A histidine in a loop, flanked by a leucine and an arginine, is the most distinctive residue of this site on a TGS domain-containing protein from Nitrososphaeria. Its ring can both pack against a partner and form hydrogen bonds. Nearby lie hydrophobic side chains, lysines and an acidic loop.

Target sequence: MLKESIFNRLEFIRIYMRPKGEKTDYEEPLIVRKGTRVKDICAKLHRNMLRDFRFALVSGKSAKFEGQKVGLDHVMLDEDVLTIIKKINAI

The starting design is a 90-residue minibinder: SPDNPNDPLDLYFRLKRAFRAAGIKISSDDLSVILNALSDPKEADKAIDVLKASTPESKFEGLKKVILDNKENGDAPGTSVDKIVAALAQ

Predicted complex (target, then binder):
């Protein structure tokens, strides 16, 4: 039963990062807790990432379709693919 | 590559790829500590501690020197990442 899967019991999920214009990194996912939002991932990567954030693209269980545009409050699910898009003139 | 050579997101992925190519396991949190130190000299000691714990002795001194030079000279983060990538490739 999916409700009793190993993922639910471990409280962790896998997030695959896809840098803009590059292949998805399936080999070294980010391991984060269930309930992690896009903003939590941005803060984890670099303290200034939130200031330069424009939107994210998500594919997988949390998205209605591949490459769905989402904001900082979007809750991630296991095996989602995430691309962070920064402001064009973020200097 | 990116429009901004000092962009933190692009530098993060450059570091991740360089450590992977060198066969050195390093967590995303530790990569972030290293990258933050290149923009904030007060974080240099924390980055050095991470590098000491994560890298072989043969590479550690070279990587430590990059962090300390960045702190002392105020190199742009992209310049210091170039030096880290080169040190990892040796």
């Amino acid at each position: 039963m999916l409700k009793e899967s190993i993922f639910n019991r471990l409280e962790f999920i896998r997030i695959y990062m896809r840098p803009k214009g590059e292949k998805t990194d399936y080999e070294e996912p980010l391991i984060v807790r269930k309930g992690t939002r896009v903003k939590d991932i941005c803060a984890k990567l670099h303290r200034n990432m939130l200031r330069d954030f424009r939107f994210a693209l998500v594919s997988g269980k949390s998205a209605k379709f591949e490459g769905q545009k989402v904001g900082l409050d979007h809750v991630m699910l296991d095996e989602d693919v995430l691309t962070i898009i920064k402001k064009i003139n973020a200097i | 590559s990116p429009d901004n050579p000092n962009d933190p997101l692009d530098l993060y992925f450059r570091l991740k790829r360089a450590f992977r190519a060198a066969g050195i396991k390093i967590s995303s949190d530790d990569l972030s500590v290293i990258l933050n130190a290149l923009s904030d000299p007060k974080e240099a000691d924390k980055a050095i501690d991470v590098l000491k714990a994560s890298t072989p002795e043969s590479k550690f001194e070279g990587l430590k020197k990059v962090i300390l030079d960045n702190k002392e000279n105020g190199d742009a983060p992209g310049t210091s990442v170039d030096k880290i990538v080169a040190a990892l490739a040796q």

Helix 1 of the binder lies across the target's Met17, Pro19, Leu45, Met49 and Ile84, with basic side chains reaching the acidic loop from Glu22 to Glu28. Helix 2 runs along the target's Lys44 to Arg47, past the histidine, His46.

Every structure and outcome here comes from a computer model of the interface, and none from a laboratory measurement. Each variant makes replacements in the binder and is compared with the best design so far, which changes only when a variant improves on it.

## Variant 1: position 16

What does arginine in place of Lys16, in helix 1, do?

Prediction: The calculation is about neutral, so lysine stays. Both side chains pack against the target's Glu28 and hydrogen bond to its backbone, while the salt bridge moves from the target's Asp25 to Glu28. The binder's Asn36 also gains a hydrogen bond to the target's Arg47. Trading one acidic partner for another seems to matter little.

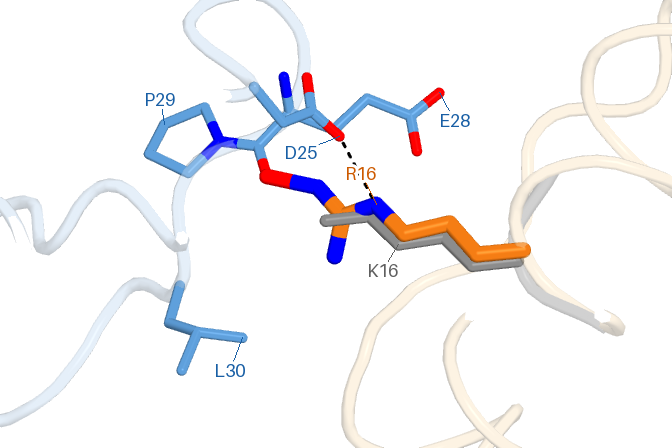
Arginine in place of Lys16 near the target's Asp25, Glu28, Pro29 and Leu30, with the old side chain gray, the new one orange and target residues blue. The close-ups each come from a single predicted structure, whose polar contacts are dashed; a bond that most other predictions lack is treated as absent in the text.

## Variant 2: position 29

How does helix 2 respond to proline in place of Asp29?

Prediction: This replacement is expected to hurt. Aspartate forms a salt bridge with the target's Lys44, and with proline the model cannot place the binder reliably. Proline has no charge and restricts the backbone, and either could be responsible.

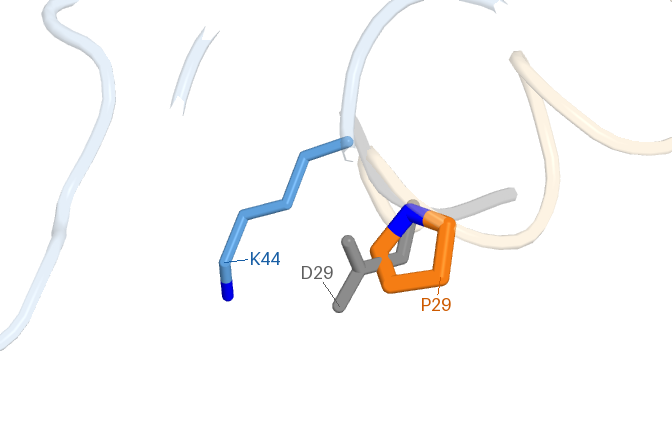
Proline in place of Asp29, with the target's Lys44.

## Variant 3: positions 17, 20 and 36

What follows from phenylalanine in place of Arg17, asparagine in place of Arg20 and aspartate in place of Asn36?

Prediction: The combination is disfavored by the calculation, and its binding mode is uncertain. Arg17 normally pairs with the target's Glu22, and Arg20 with its Asp25 and Glu28, while Asn36 hydrogen bonds to its His46. Removing positive charge opposite an acidic loop is a plausible cause, though Asp36 may contribute.

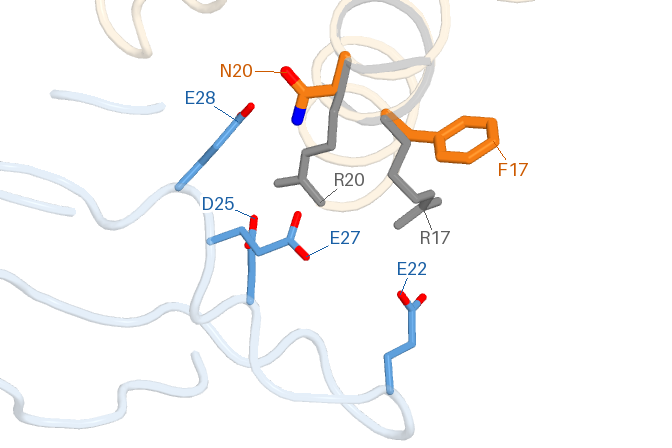
Phenylalanine in place of Arg17 and asparagine in place of Arg20, laid onto the earlier pose beside the target's Glu22, Asp25, Glu27 and Glu28.

## Variant 4: position 39

Does aspartate in place of Ser39, in helix 2, make a difference?

Prediction: It is predicted to improve binding and is carried forward. Serine only grazes the target's His46 and Arg47, whereas aspartate hydrogen bonds to the histidine and forms a salt bridge with the arginine. The binder's Asn36 adds a backbone hydrogen bond to Arg47. A carboxylate appears to suit neighbors that offer hydrogen bond donors and positive charge.

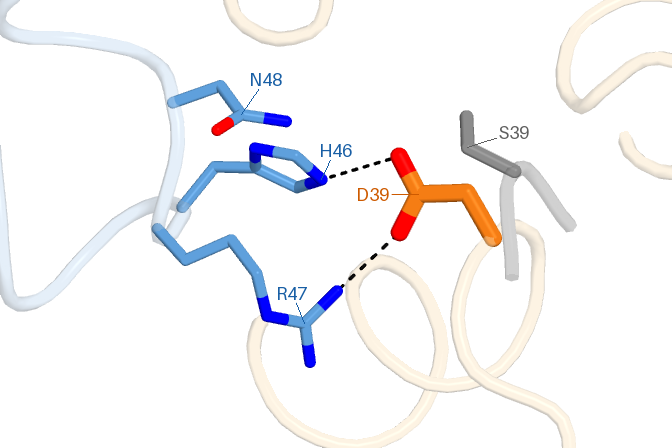
Aspartate in place of Ser39, with the target's His46, Arg47 and Asn48.

## Variant 5: positions 1 and 36

What about alanine in place of Ser1 with arginine in place of Asn36?

Prediction: The pair is inferior by the score, with no dependable pose. Ser1 hardly meets the target, but Asn36 packs against the target's His46 and Arg47 and hydrogen bonds with the latter. A long cation beside Arg47 may crowd and repel it, making position 36 the likelier cause.

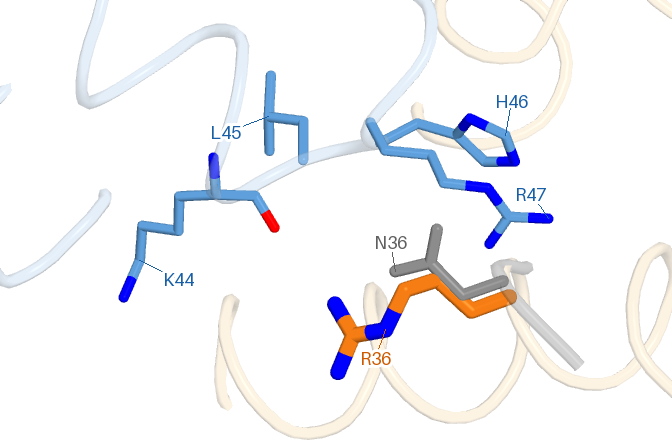
Arginine in place of Asn36, with the target's Lys44, Leu45, His46 and Arg47.

## Variant 6: positions 12 and 13

How does helix 1 fare with leucine in place of Tyr12 and methionine in place of Phe13?

Prediction: A large predicted loss follows, and the model settles on no clear complex. Tyr12 rests on the target's Leu45, and Phe13 on its Met17 and Pro19. Both replacements are hydrophobic, so the broad, rigid shape of a ring may be what is missing at one or both positions.

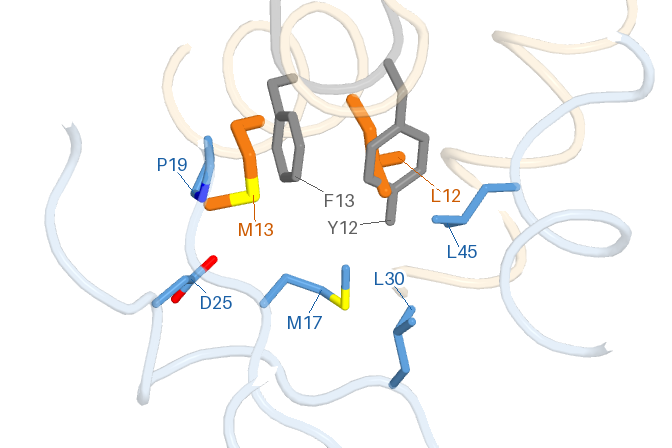
Leucine in place of Tyr12 and methionine in place of Phe13, near the target's Met17, Pro19 and Leu45.

## Variant 7: positions 13, 16 and 55

What happens with tyrosine in place of Phe13, arginine in place of Lys16 and valine in place of Thr55?

Prediction: The set is strongly favored by the calculation, and all three are kept. Tyr13 retains the packing on the target's Met17 and Pro19. Arg16 packs on the target's Glu28 without lysine's polar contacts, and loop position 55 has no steady contact before or after.

Elsewhere, the binder's Pro8 and Ser28 gain packing on the target's Met49 and Leu30, respectively, while its Asp7 and Arg20 lose salt bridges to Lys86 and Glu28. These shifts do not clearly explain so large a gain. Arg16 alone is neutral in variant 1, but neither companion is tested separately.

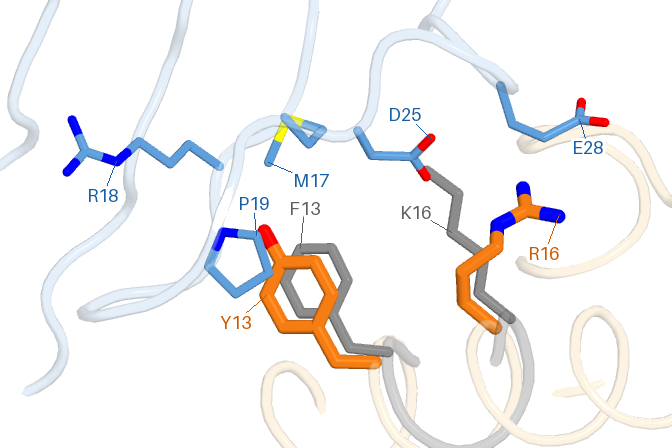
Tyrosine in place of Phe13 and arginine in place of Lys16, near the target's Met17, Pro19, Asp25 and Glu28.

## Variant 8: positions 16 and 73

Where do valine in place of Arg16 and aspartate in place of Asn73 lead?

Prediction: They are expected to hurt greatly, leaving the binder's placement unresolved. Arg16 lies against the target's Glu28, while Asn73, in helix 4, has no lasting contact. Valine lacks the reach and charge shared by lysine and arginine, which probably matters beside the acidic loop.

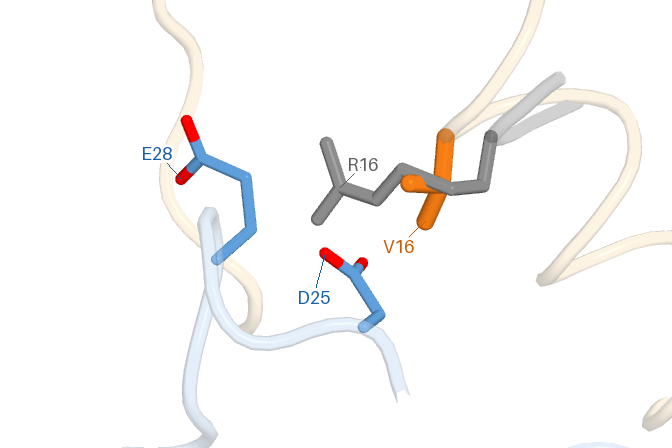
Valine in place of Arg16, with the target's Asp25 and Glu28.

## Variant 9: positions 4, 35 and 62

What is the effect of aspartate in place of Asn4, valine in place of Leu35 and alanine in place of Gly62?

Prediction: This variant is far inferior by the score and has no reliable pose. Leu35 packs on the target's His46, which the shorter valine may fail to reach. Position 4 brushes the target's Asp52, so a new acid could be repelled. Gly62 lies off the interface in helix 4, though alanine could affect the fold.

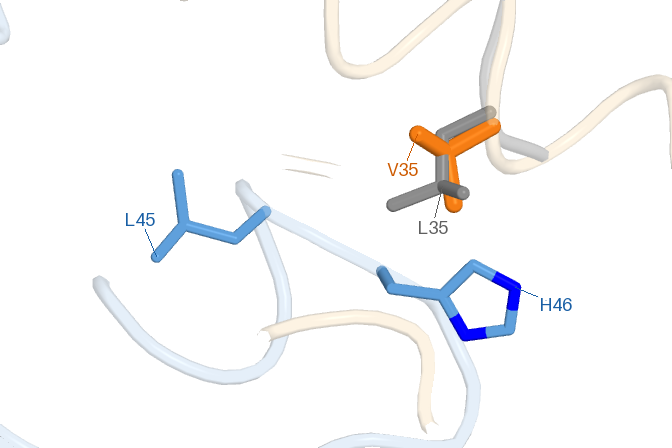
Valine in place of Leu35, laid onto the earlier pose beside the target's Leu45 and His46.

## Variant 10: positions 7, 9 and 36

How do asparagine in place of Asp7, valine in place of Leu9 and aspartate in place of Asn36 fare together?

Prediction: They are predicted to impair binding severely, and no convincing complex emerges. Asp7 packs on the target's Lys86 but sits near its Asp52, a like charge. Any relief from neutralizing it may be outweighed by shortening Leu9, which packs on the target's Met49 and Ile84. Aspartate also lacks the amide with which Asn36 can donate a hydrogen bond to the backbone of the target's Arg47.

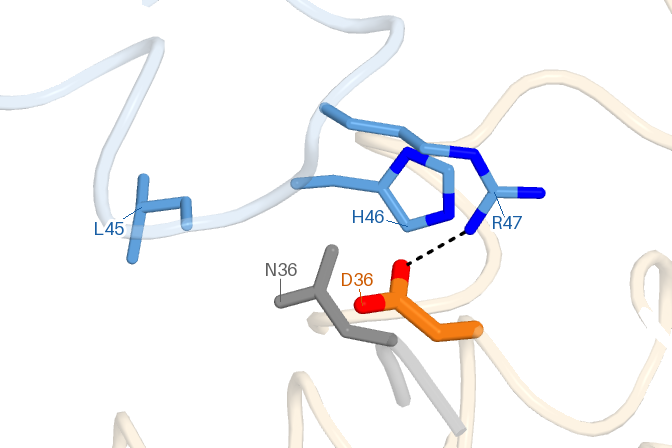
Aspartate in place of Asn36, with the target's Leu45, His46 and Arg47.

## Variant 11: position 64

Does glutamate in place of Lys64, in helix 4, matter?

Prediction: The score is essentially unchanged, and lysine remains. Neither side chain has a steady target contact, which may be why reversing the charge is tolerated. The binder's Asn4 gains packing on the target's Ile91, and its Asp7 regains the salt bridge to Lys86, without a net benefit.

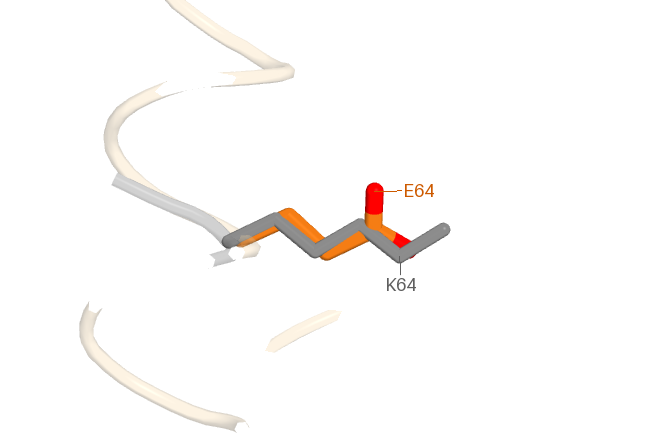
Glutamate in place of Lys64, with no target residue close enough to draw.

## Variant 12: positions 30 and 80

What comes of alanine in place of Asp30, in helix 2, and threonine in place of Ser80, in helix 5?

Prediction: The pair brings a predicted gain and joins the best design so far. Neither position steadily touches the target, before or after. The binder's Asp7 recovers its salt bridge with the target's Lys86, while its Ser32 loses a hydrogen bond to the backbone of Leu45. The contacts do not explain the gain. Alanine may steady the helix, but that is a guess.

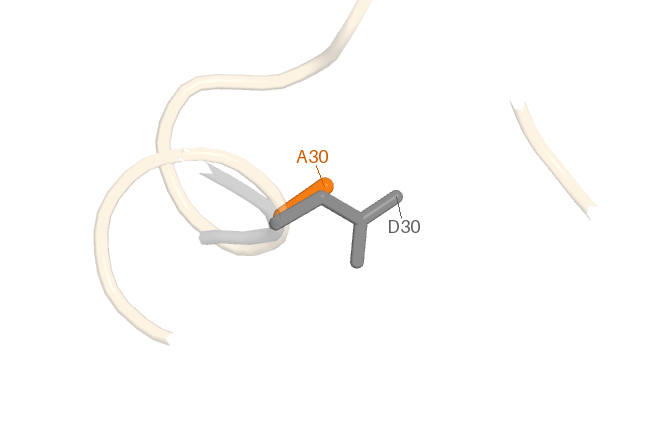
Alanine in place of Asp30, with no target residue near enough to show.

## Variant 13: positions 1 and 26

How are glutamate in place of Ser1 and tryptophan in place of Ile26, both in loops, received?

Prediction: The calculation strongly disfavors them. Position 1 shifts from grazing the target's Lys86 to grazing its Asn89 and Ala90, and position 26 loses a faint contact with its Glu28. The binder's Arg20 gains a salt bridge to Glu28, but its Ser28 loses a hydrogen bond to that residue's backbone. These changes are modest for such a loss, so tryptophan may be disturbing the loop before helix 2.

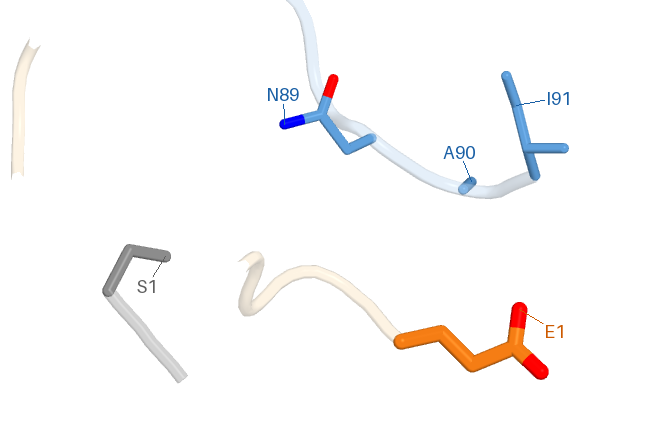
Glutamate in place of Ser1, with the old binder laid onto the new pose near the target's Asn89, Ala90 and Ile91.

## Variant 14: positions 3 and 28

What do serine in place of Asp3 and leucine in place of Ser28 do?

Prediction: The result is a large predicted loss. Position 3 gives up only a marginal contact with the target's Ile91. The binder's Ser28, in helix 2, hydrogen bonds to the backbone of the target's Glu28 and Pro29 and packs on its Leu30. Leucine packs on Pro29 and Leu30 but has no hydroxyl. The lost hydrogen bonds are the likely cost, even though the binder's Ser32 regains its bond to the target's Leu45.

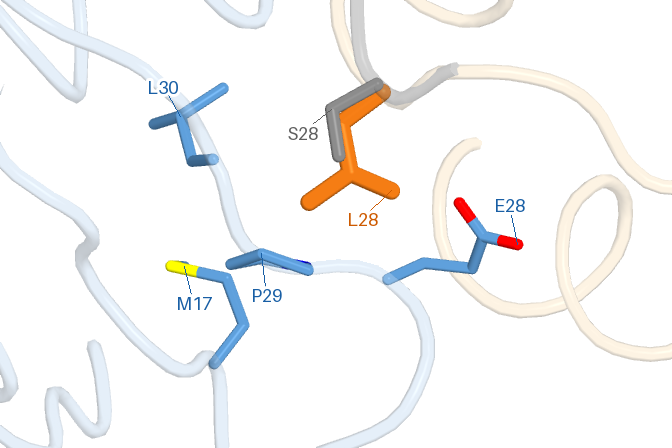
Leucine in place of Ser28, with the target's Met17, Glu28, Pro29 and Leu30.

## Variant 15: position 35

How does phenylalanine in place of Leu35 compare?

Prediction: On its own, it is expected to hurt badly, and the pose becomes uncertain. Leucine packs against the target's His46, where a rigid ring may not fit. Together with the valine in variant 9, this suggests a space suited to leucine's size and shape.

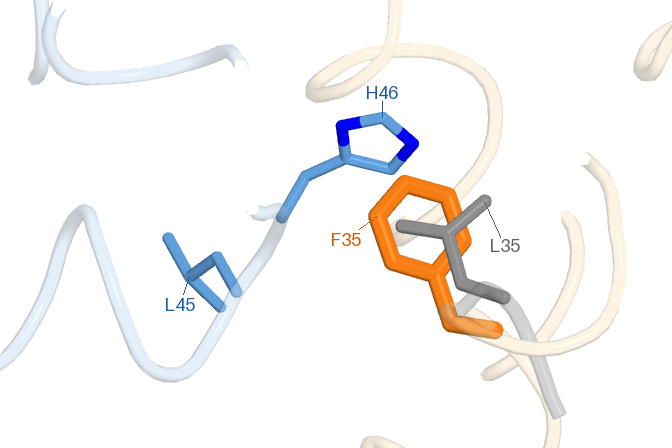
Phenylalanine in place of Leu35, with the target's Leu45 and His46.

## Variant 16: positions 8, 10 and 25

What follows from alanine in place of Pro8, tyrosine in place of Asp10 and phenylalanine in place of Lys25?

Prediction: The trio is heavily disfavored by the calculation, which finds no trustworthy arrangement. Pro8 packs on the target's His46 and Met49, Asp10 forms a salt bridge with its Lys86, and Lys25 lies against its Glu28. The replacements remove a snug ring and two complementary charges, and any of these could matter.

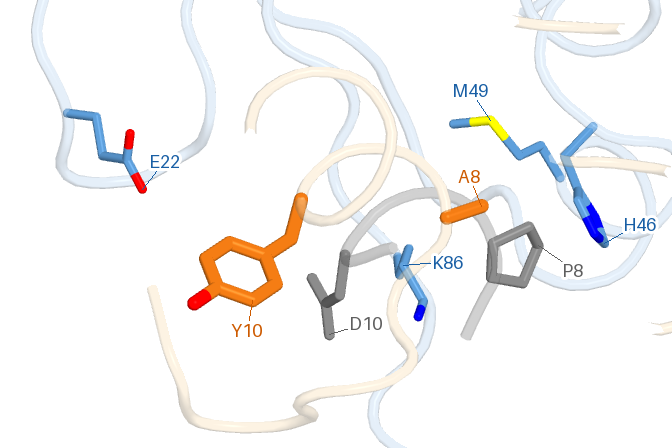
Alanine in place of Pro8 and tyrosine in place of Asp10, near the target's His46, Met49 and Lys86.

## Variant 17: positions 9, 25 and 29

What about tyrosine in place of Leu9, glutamine in place of Lys25 and tyrosine in place of Asp29?

Prediction: Binding is predicted to be much impaired, with no well-defined pose. Leu9 nestles among the target's Met49, Ile84 and Lys86, where tyrosine may be too bulky. Glutamine removes a positive charge beside the target's Glu28. Tyr29, like proline in variant 2, cannot form the salt bridge to the target's Lys44.

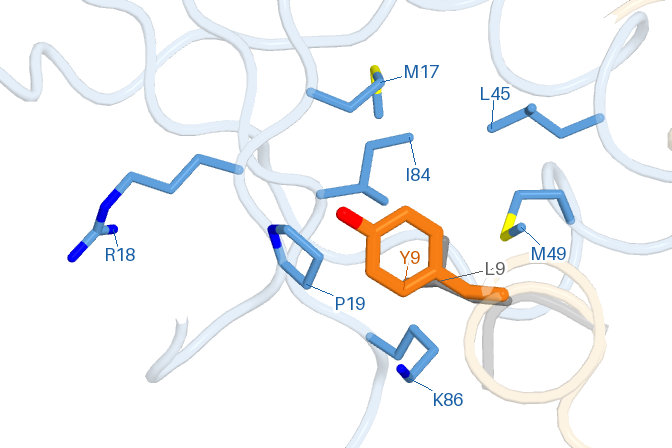
Tyrosine in place of Leu9, near the target's Met17, Met49, Ile84 and Lys86.

## Variant 18: positions 13 and 39

What happens on returning to phenylalanine in place of Tyr13 and serine in place of Asp39?

Prediction: The double reversal is far inferior by the score. Phenylalanine still packs on the target's Met17 and Pro19. Serine hydrogen bonds to the target's His46 but loses aspartate's bonds to Arg47, although the binder's Asp40 picks up a salt bridge there. The binder's Arg20 also loses its pairing with the target's Glu27. Variant 4 suggests that losing Asp39 explains part of the drop, while the share due to Tyr13 is unknown.

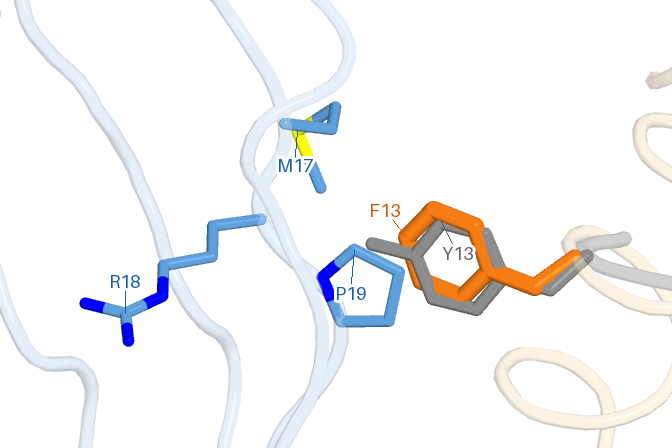
Phenylalanine in place of Tyr13, with the target's Met17, Arg18 and Pro19.

## Variant 19: position 8

What does threonine in place of Pro8, at the start of helix 1, do?

Prediction: This single replacement causes a large predicted loss, and the model cannot dock the binder with confidence. Proline packs on the target's His46 and Met49. Its ring probably supplies both a close fit and a fixed backbone, which neither threonine nor the alanine of variant 16 would reproduce.

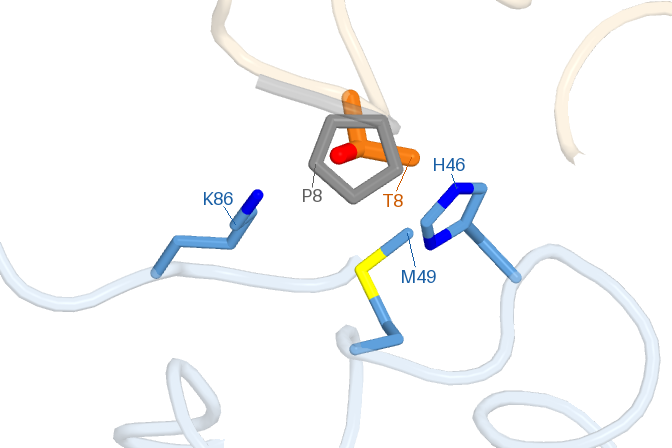
Threonine in place of Pro8, with the target's His46, Met49 and Lys86.

## What this target wants

The best design overall is variant 12: SPDNPNDPLDLYYRLRRAFRAAGIKISSDALSVILNALDDPKEADKAIDVLKASVPESKFEGLKKVILDNKENGDAPGTTVDKIVAALAQ

It carries Tyr13, Arg16, Ala30, Asp39, Val55 and Thr80. The calculation strongly favors it over the start and models its interface with confidence.

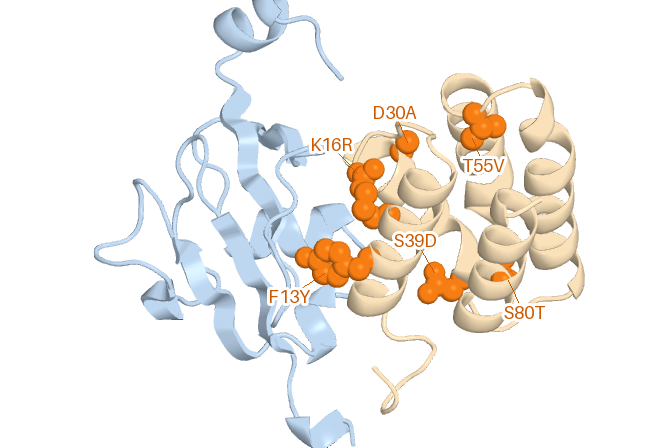
The final complex, with the target pale blue, the binder pale orange and side chains that differ from the start as orange spheres.

Around the target's His46, the predictions favor proline at binder position 8, leucine at 35, asparagine at 36 and aspartate at 39, the last two also bonding to the target's Arg47. Single replacements support the choices at 8, 35 and 39. On the hydrophobic surface, combined variants point to leucine at 9 and aromatic rings at 12 and 13.

The predictions also favor complementary charges. Long basic side chains at binder positions 16, 17, 20 and 25 face the acidic loop, and aspartates at 10 and 29 meet the target's Lys86 and Lys44. Small hydroxyl side chains at binder positions 28 and 32 bond to the target's backbone.

The calculation argues against removing those charges, resizing the leucines, replacing Pro8, charging position 36 or adding hydrophobic bulk at 26 or 28. Much of that evidence comes from grouped replacements, so it is firmer for each combination than for any one residue.